The surface this nanobody covers, on a Mollicutes protein with a ribosomal protein eL8/eL30/eS12/Gadd45 domain, is an extended loop together with parts of two helices and the N-terminus.

The target sequence is: MEFSNSKKLLQTLGMLQSSRGLTSGSMLFEGIKTNKIKLVIISSDMGESQKKKITDKCIFYKIEYYSDLISSEELSKSIGRENVKAVGVKNFNNARWLKEIIEK

The starting nanobody is: EVQLVESGGGLVQPGGSLRLSCAASGFTFFRYFMSWVRQAPGKGLEWVATIDGSSSRIDYVDSVKGRFTISRDNAKKSLYLQMNSLRAEDTAVYYCAASRGSLYARSLKFKYRGQGTLVTVSS

Modelled complex:
């Protein structure tokens, strides 16, 4: 089955952004290094250099990431922002919730 | 129905080359991490290589770096492994596998896995 929960994923990301459960932009990289981020969602169209930097850190700090699920446009719209290429999830239970949606 | 079908295995002399292919169907291929894993006779599964959906992140086990190249063609829903400078220790059944998350590939927790293709490297 094709990923059928993209609408649910995007709706959930919007809810988490509204409750300040997401980190993006310049603070994402630091949050990964300090273990404040429990999961990373990377847009399908993030540039290779930037993706390598983030994914190297995710791998080093043993933080799961998903890529190739949603575009930057979809991600940005879901959280009411522009030009967002990745978000980090701060709360362990919210990260688990998102993983369950993605893995269904 | 999801299918992953490997091909291209065979008998090859040390120093030789083989190209493995994997044809995928029944899922949205470009949204998955794709991996090659292998199982040598009498041994457990070993992760070999992983490529993300856009081919922008590629990782290899150290023992194959510089000799093997993983690639994919999303239009053809196909995964490939070019194996050069083959050695006896590369003898194994090679499996094509798919996962959604980054850690699942290296932990050998795949959502889908094929039936495998045998590669034998022998004089």
């Amino acid at each position: 089955m094709e990923f059928s929960n993209s609408k649910k994923l995007l709706q959930t990301l919007g809810m988490l952004q509204s409750s300040r459960g997401l980190t993006s932009g310049s603070m994402l990289f630091e949050g990964i290094k300090t273990n404040k981020i429990k999961l990373v969602i990377i847009s399908s169209d993030m540039g290779e250099s930037q993706k390598k930097k983030i994914t190297d850190k995710c791998i080093f700090y043993k933080i799961e990431y998903y890529s190739d699920l949603i575009s930057s446009e979809e991600l940005s719209k879901s959280i009411g922002r522009e030009n967002v290429k990745a978000v980090g999830v701060k709360n362990f239970n919210n990260a688990r919730w998102l993983k369950e949606i993605i893995e269904k | 129905e999801v299918q992953l079908v490997e091909s291209g295995g065979g008998l090859v002399q040390p120093g030789g080359s083989l190209r493995l292919s994997c044809a995928a169907s029944g899922f949205t291929f470009f949204r998955y991490f794709m991996s090659w894993v292998r199982q040598a006779p009498g041994k457990g599964l070993e992760w070999v290589a992983t490529i993300d959906g856009s081919s922008s992140r590629i990782d290899y086990v150290d023992s194959v770096k510089g000799r093997f190249t993983i690639s994919r063609d999303n239009a053809k829903k196909s995964l490939y492994l070019q194996m050069n400078s083959l050695r006896a220790e590369d003898t194994a059944v090679y499996y094509c596998a798919a996962s959604r998350g980054s850690l699942y590939a290296r932990s050998l927790k795949f959502k889908y896995r094929g039936q495998g293709t045998l590669v034998t490297v022998s004089s």

All the structures and binding effects here come from computation, not measurement. Numbering runs sequentially along each chain, with no antibody scheme. Each variant is made from, and compared with, the best design so far, the incumbent.

The R31N variant is a keeper, predicted to bind better, and becomes the incumbent. In CDR1, the arginine lies against target F3 and hydrogen-bonds to the backbone of target L69. The asparagine instead bonds to the target backbone at F3 and D68 and rests on L69. Binder S54 also gains a bond to target D68, while binder S56 stops packing against target E48. A short amide may simply fit this stretch of backbone more easily.

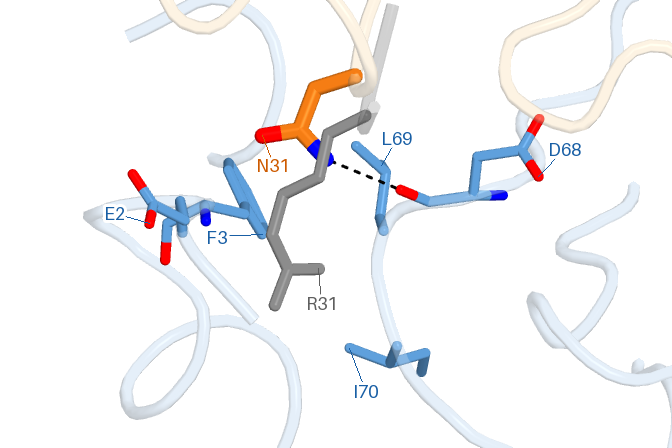
R31N beside target F3, D68 and L69, with the old side chain gray, the new one orange and target residues blue. Dashes in these pictures mark polar contacts in a single prediction; a bond that most other predictions lack is treated as absent in the text.

The R100E variant shows far poorer predicted binding. This CDR3 arginine lies across target F3, Y66, I102 and E103 and bonds to the backbone of I102; with glutamate, the nanobody cannot be placed reliably. A shorter side chain probably gives up that packing while bringing negative charge close to target E103.

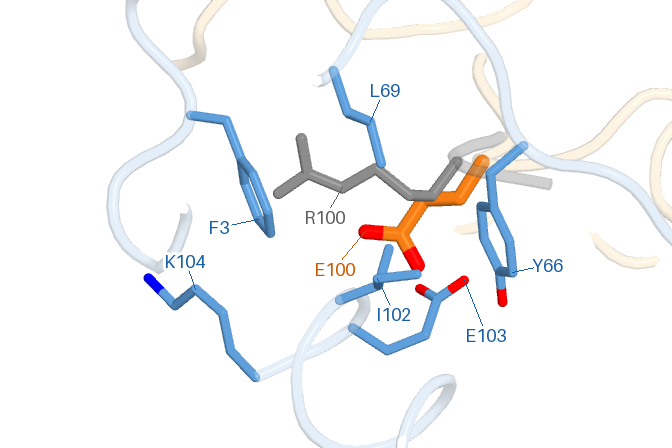
R100E laid onto the earlier design's pose, with target F3, Y66, I102 and E103.

With G101R, predicted binding goes sharply downward. The CDR3 glycine only grazes target E64, Y65, Y66 and E103. Arginine packs against E64, binder S54 gains a bond to target K51, and binder R57 loses its packing on target T55. These shifts hardly explain so large a loss, though the loop may need glycine's small size or backbone freedom here.

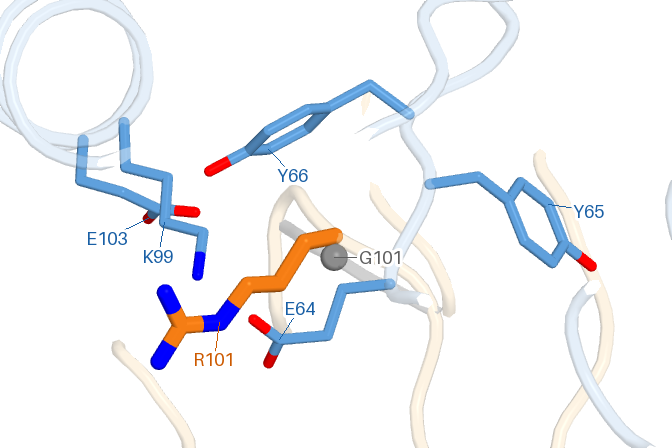
G101R among target E64, Y65, Y66 and E103.

S102G is one to keep: it is modelled to bind better and joins N31 in the incumbent. The serine's packing and side-chain bond to target Y65 go, but the main-chain bond between the two positions stays. The backbone of binder G102, L103 and Y104 now bonds to target E64, and binder S54 to target K51. Glycine seems to let CDR3 turn its backbone toward the carboxylate.

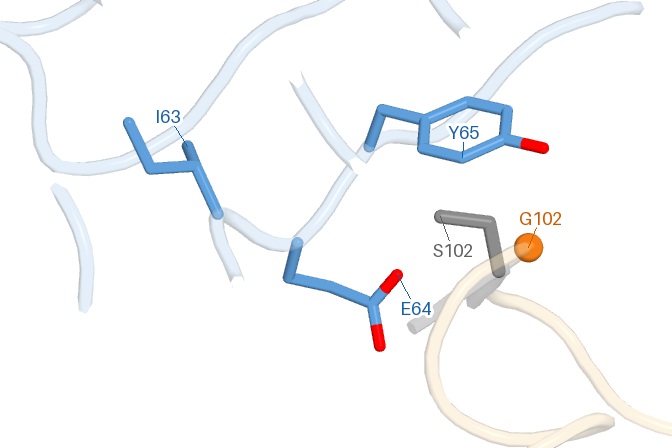
S102G next to target I63, E64 and Y65.

The variant combining F30S, N31R and Y104A shows better computed binding, and all three changes carry forward. In CDR1, F30 packs against target M1 and E2, whereas serine just brushes target D68. Position 31 returns to arginine, trading the asparagine's packing and bond for light contact with target D68 and L69. In CDR3, alanine loses the tyrosine's packing on target E64 but keeps the backbone bond. Thinner contacts do not explain a gain, and no single change can take the credit.

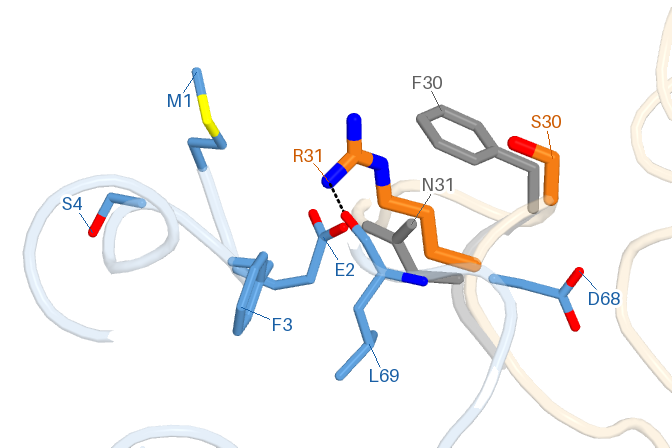
N31R and F30S near target M1, E2, F3, D68 and L69.

For T28S, predicted binding moves in neither direction, so the incumbent stays. The CDR1 threonine hydrogen-bonds to target E2, which serine scarcely reaches. That bond appears to be worth little.

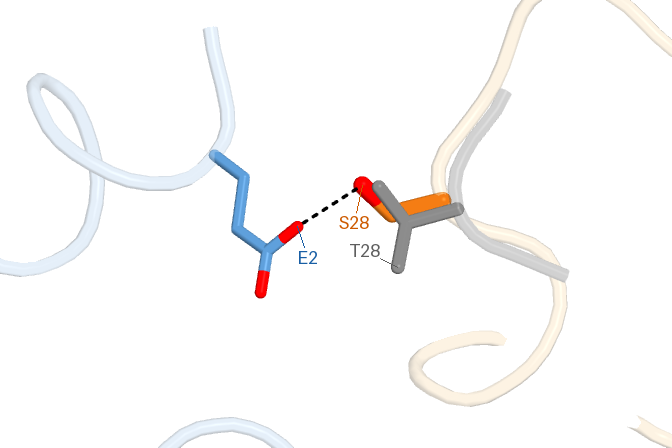
T28S beside target E2.

The F27K, T28H and F33N variant is one to drop, expected to bind worse. Lysine loses the faint contact of binder F27 with target E2, and histidine packs against E2 in place of the threonine's bond. Asparagine gives up the packing of binder F33 on target Y65, and binder R100 loses its bond to the target I102 backbone. The missing ring at 33 is a plausible cause, but these CDR1 changes are not separated.

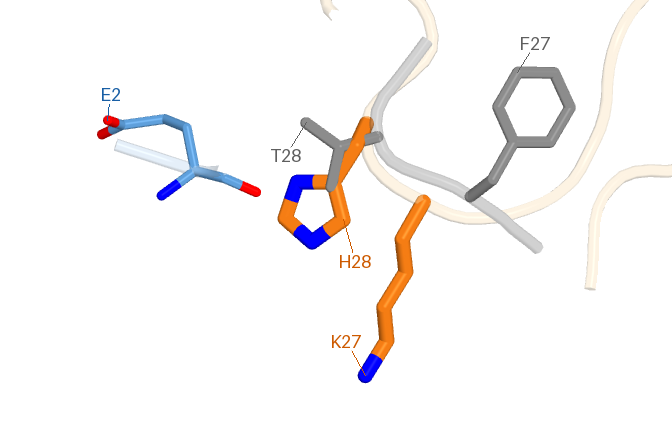
T28H and F27K beside target E2.

The S30P, R31P and Y112A variant shows essentially unchanged predicted binding and is not carried forward. Binder P30 settles against target M1, P31 skims the target's N-terminus and S67 to L69, and binder S54 gains a bond to target D68. Position 112 in CDR3 makes no lasting contact either way. The replaced side chains do little at the interface, which may be why such drastic changes are tolerated.

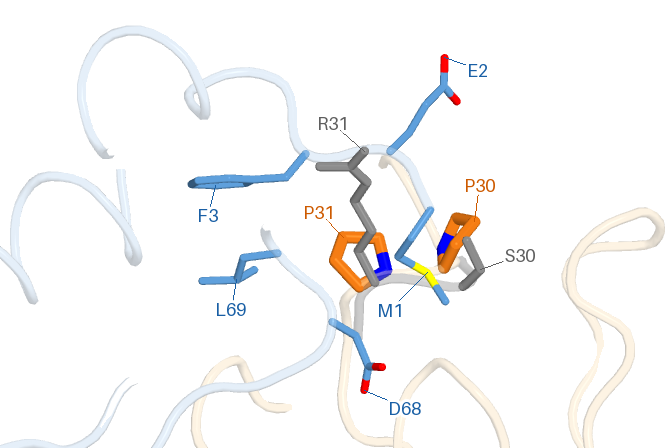
R31P and S30P near target M1, E2, D68 and L69.

Taken together, G102K, L103K and K111L send computed binding steeply downward. In the incumbent, G102 bonds through its backbone to target E64 and Y65, L103 lies along target K62, I63 and E64, and K111 bonds to the backbone of target E103. The variant has no trustworthy pose. Lysines might look suited to the acidic E64, but they may disrupt the close backbone fit, and the loss of binder K111 could also contribute.

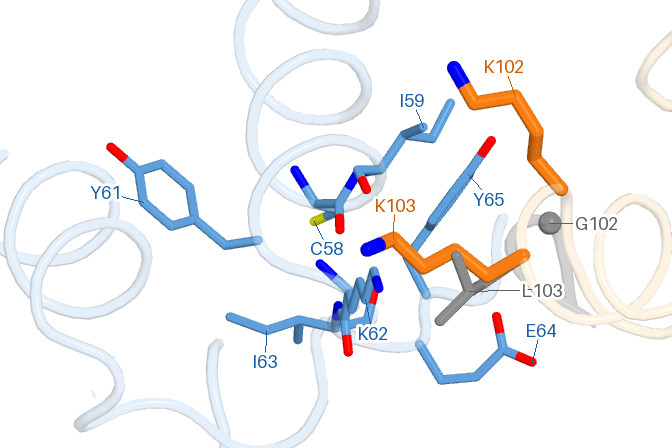
L103K and G102K laid onto the earlier design's pose, along target K62, I63, E64 and Y65.

Y32R is a drop, predicted to bind worse. The CDR1 tyrosine hardly meets target E2, while arginine forms a salt bridge with it, so the contacts do not account for the result. An exposed ion pair often earns little, and the tyrosine may help support the binder's own loops.

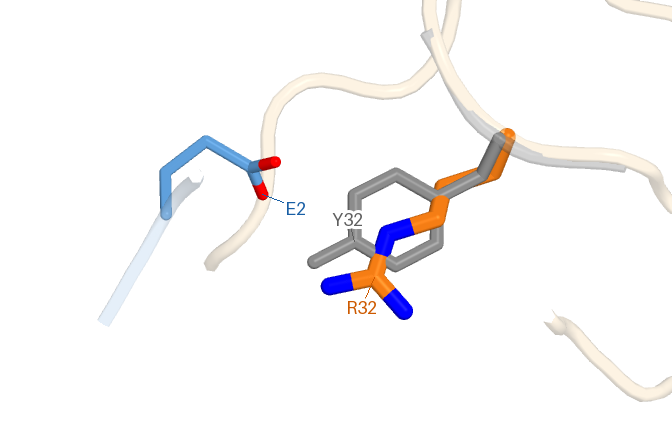
Y32R beside target E2.

The R57Y, L103A and A104N variant shows much poorer modelled binding. In CDR2, tyrosine packs along target K52, T55 and I59, but swaps the arginine's salt bridge to target D56 for a hydrogen bond and loses the bond to T55. Alanine at 103 touches target E64 and Y65 but no longer reaches K62 or I63. Binder N104 bonds to target E64 by its side chain instead of its backbone, and binder R106 gains packing on target I59. The lost salt bridge and leucine packing are both suspects.

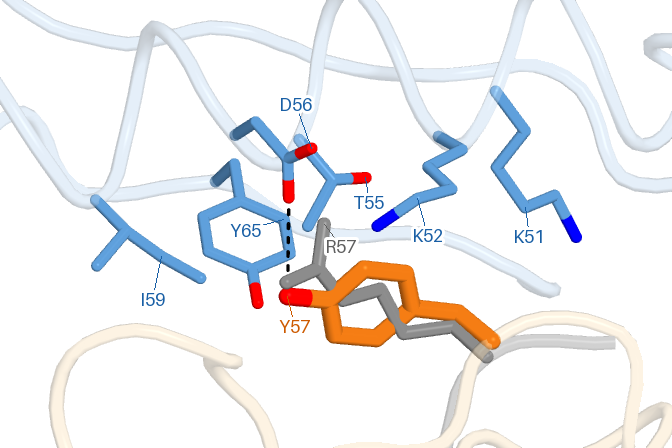
R57Y against target K52, T55, D56 and I59.

With F33Y, S107N and K109N, the predicted direction is downward. Tyrosine keeps the packing on target Y65 and adds bonds to the side chain and backbone of target S67, while binder R31 gains packing on target D68. CDR3 positions 107 and 109 have no stable contact before or after. Nothing in these contacts explains the decline.

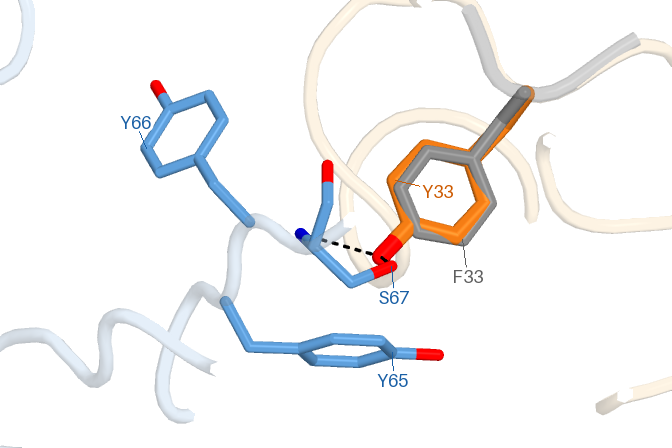
F33Y beside target Y65, Y66 and S67.

R57F is one to discard, computed to bind worse. Phenylalanine still rests on target T55 and removes a positive charge near target K52, but it can neither bond to T55 nor pair with target D56. New contacts from binder S54 to target D68 and binder R106 to target I59 do not make up the difference. As the tyrosine variant also suggests, this helix seems to prefer arginine's charge to an aromatic ring.

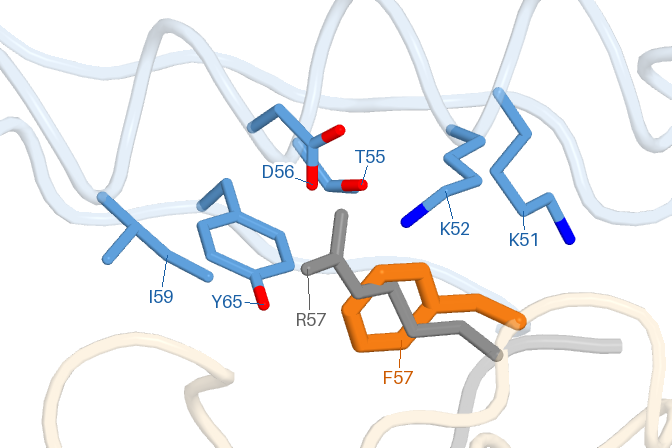
R57F against target K52, T55, D56 and I59.

F33Y alone shows poorer predicted binding. The ring again sits on target Y65 and the hydroxyl bonds to target S67, but binder S54 loses its bond to target K51. So this change is unfavorable even without S107N and K109N. Stripping water from the hydroxyl may cost more than its new bonds return.

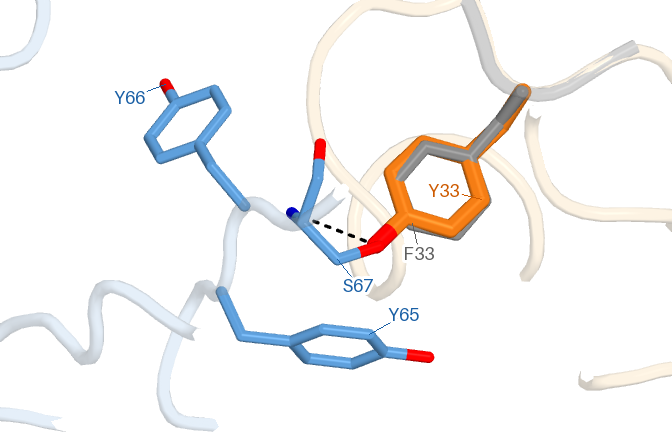
F33Y as a single change, with target Y65, Y66 and S67.

For F33A, S54H and L103F together, expected binding falls a long way. The incumbent uses these positions to pack on target Y65, bond to target K51 and cover target K62 to E64, and the variant finds no dependable placement. Removing a ring from CDR1 while adding bulk to CDR2 and CDR3 could spoil the fit in any of the loops.

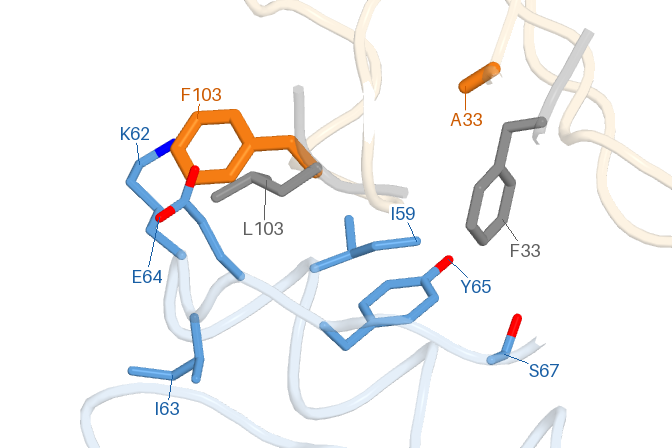
L103F and F33A laid onto the earlier design's pose, with target K62, I63, E64 and Y65.

G53P brings no predicted gain or loss, and the incumbent stands. The CDR2 glycine bonds through its backbone to target D68. Proline, which has no amide hydrogen, packs against D68 instead, and binder S54 picks up a bond to that aspartate, perhaps in compensation.

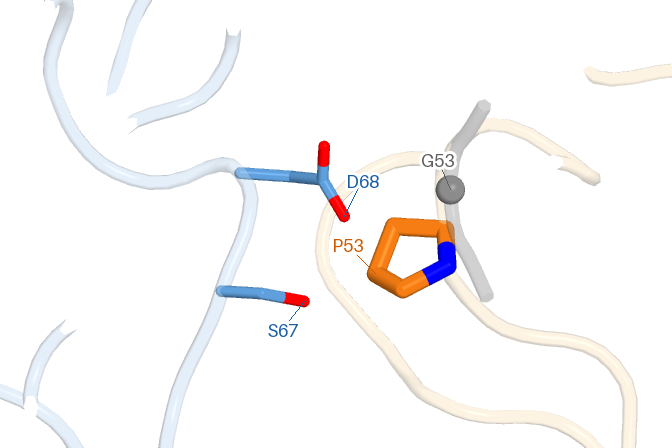
G53P next to target S67 and D68.

The best design overall is the incumbent established by F30S, N31R and Y104A. With position 31 back at arginine, it differs from the start by F30S, S102G and Y104A. It is predicted to bind far better than the start, with a confidently modelled interface.

Its sequence is: EVQLVESGGGLVQPGGSLRLSCAASGFTFSRYFMSWVRQAPGKGLEWVATIDGSSSRIDYVDSVKGRFTISRDNAKKSLYLQMNSLRAEDTAVYYCAASRGGLAARSLKFKYRGQGTLVTVSS

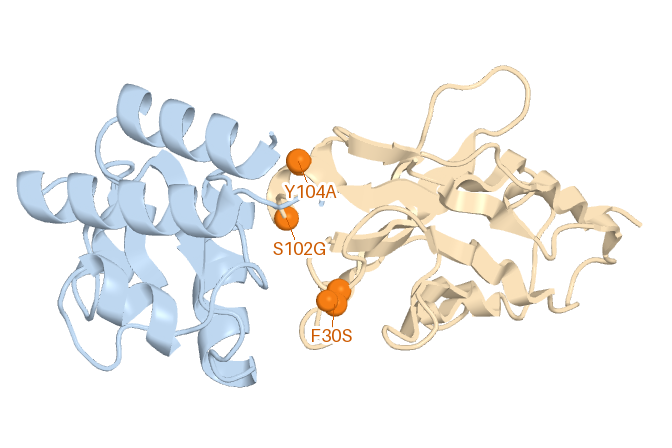
The whole final complex, with the target pale blue, the binder pale orange and the side chains changed by F30S, S102G and Y104A as orange spheres.

What the predictions favor on this target is a CDR3 whose backbone lies close against target E64 and Y65. On the binder, that means glycines at 101 and 102, arginine at 100 reaching across target Y66, I102 and E103, and probably leucine at 103; alanine suffices at 104. They also favor phenylalanine at binder 33 against target Y65 and arginine at binder 57 paired with target D56. The best design keeps binder D52, S54 and S56 around target K51, and binder K111 on the backbone of target E103, though none is tested alone. Binder positions 28, 30, 31 and 53 look more forgiving. The things to avoid are an acid at 100, bulk at the CDR3 glycines, aromatic rings at 57, and arginine at 32 or tyrosine at 33, whose extra polar contacts come with weaker predicted binding.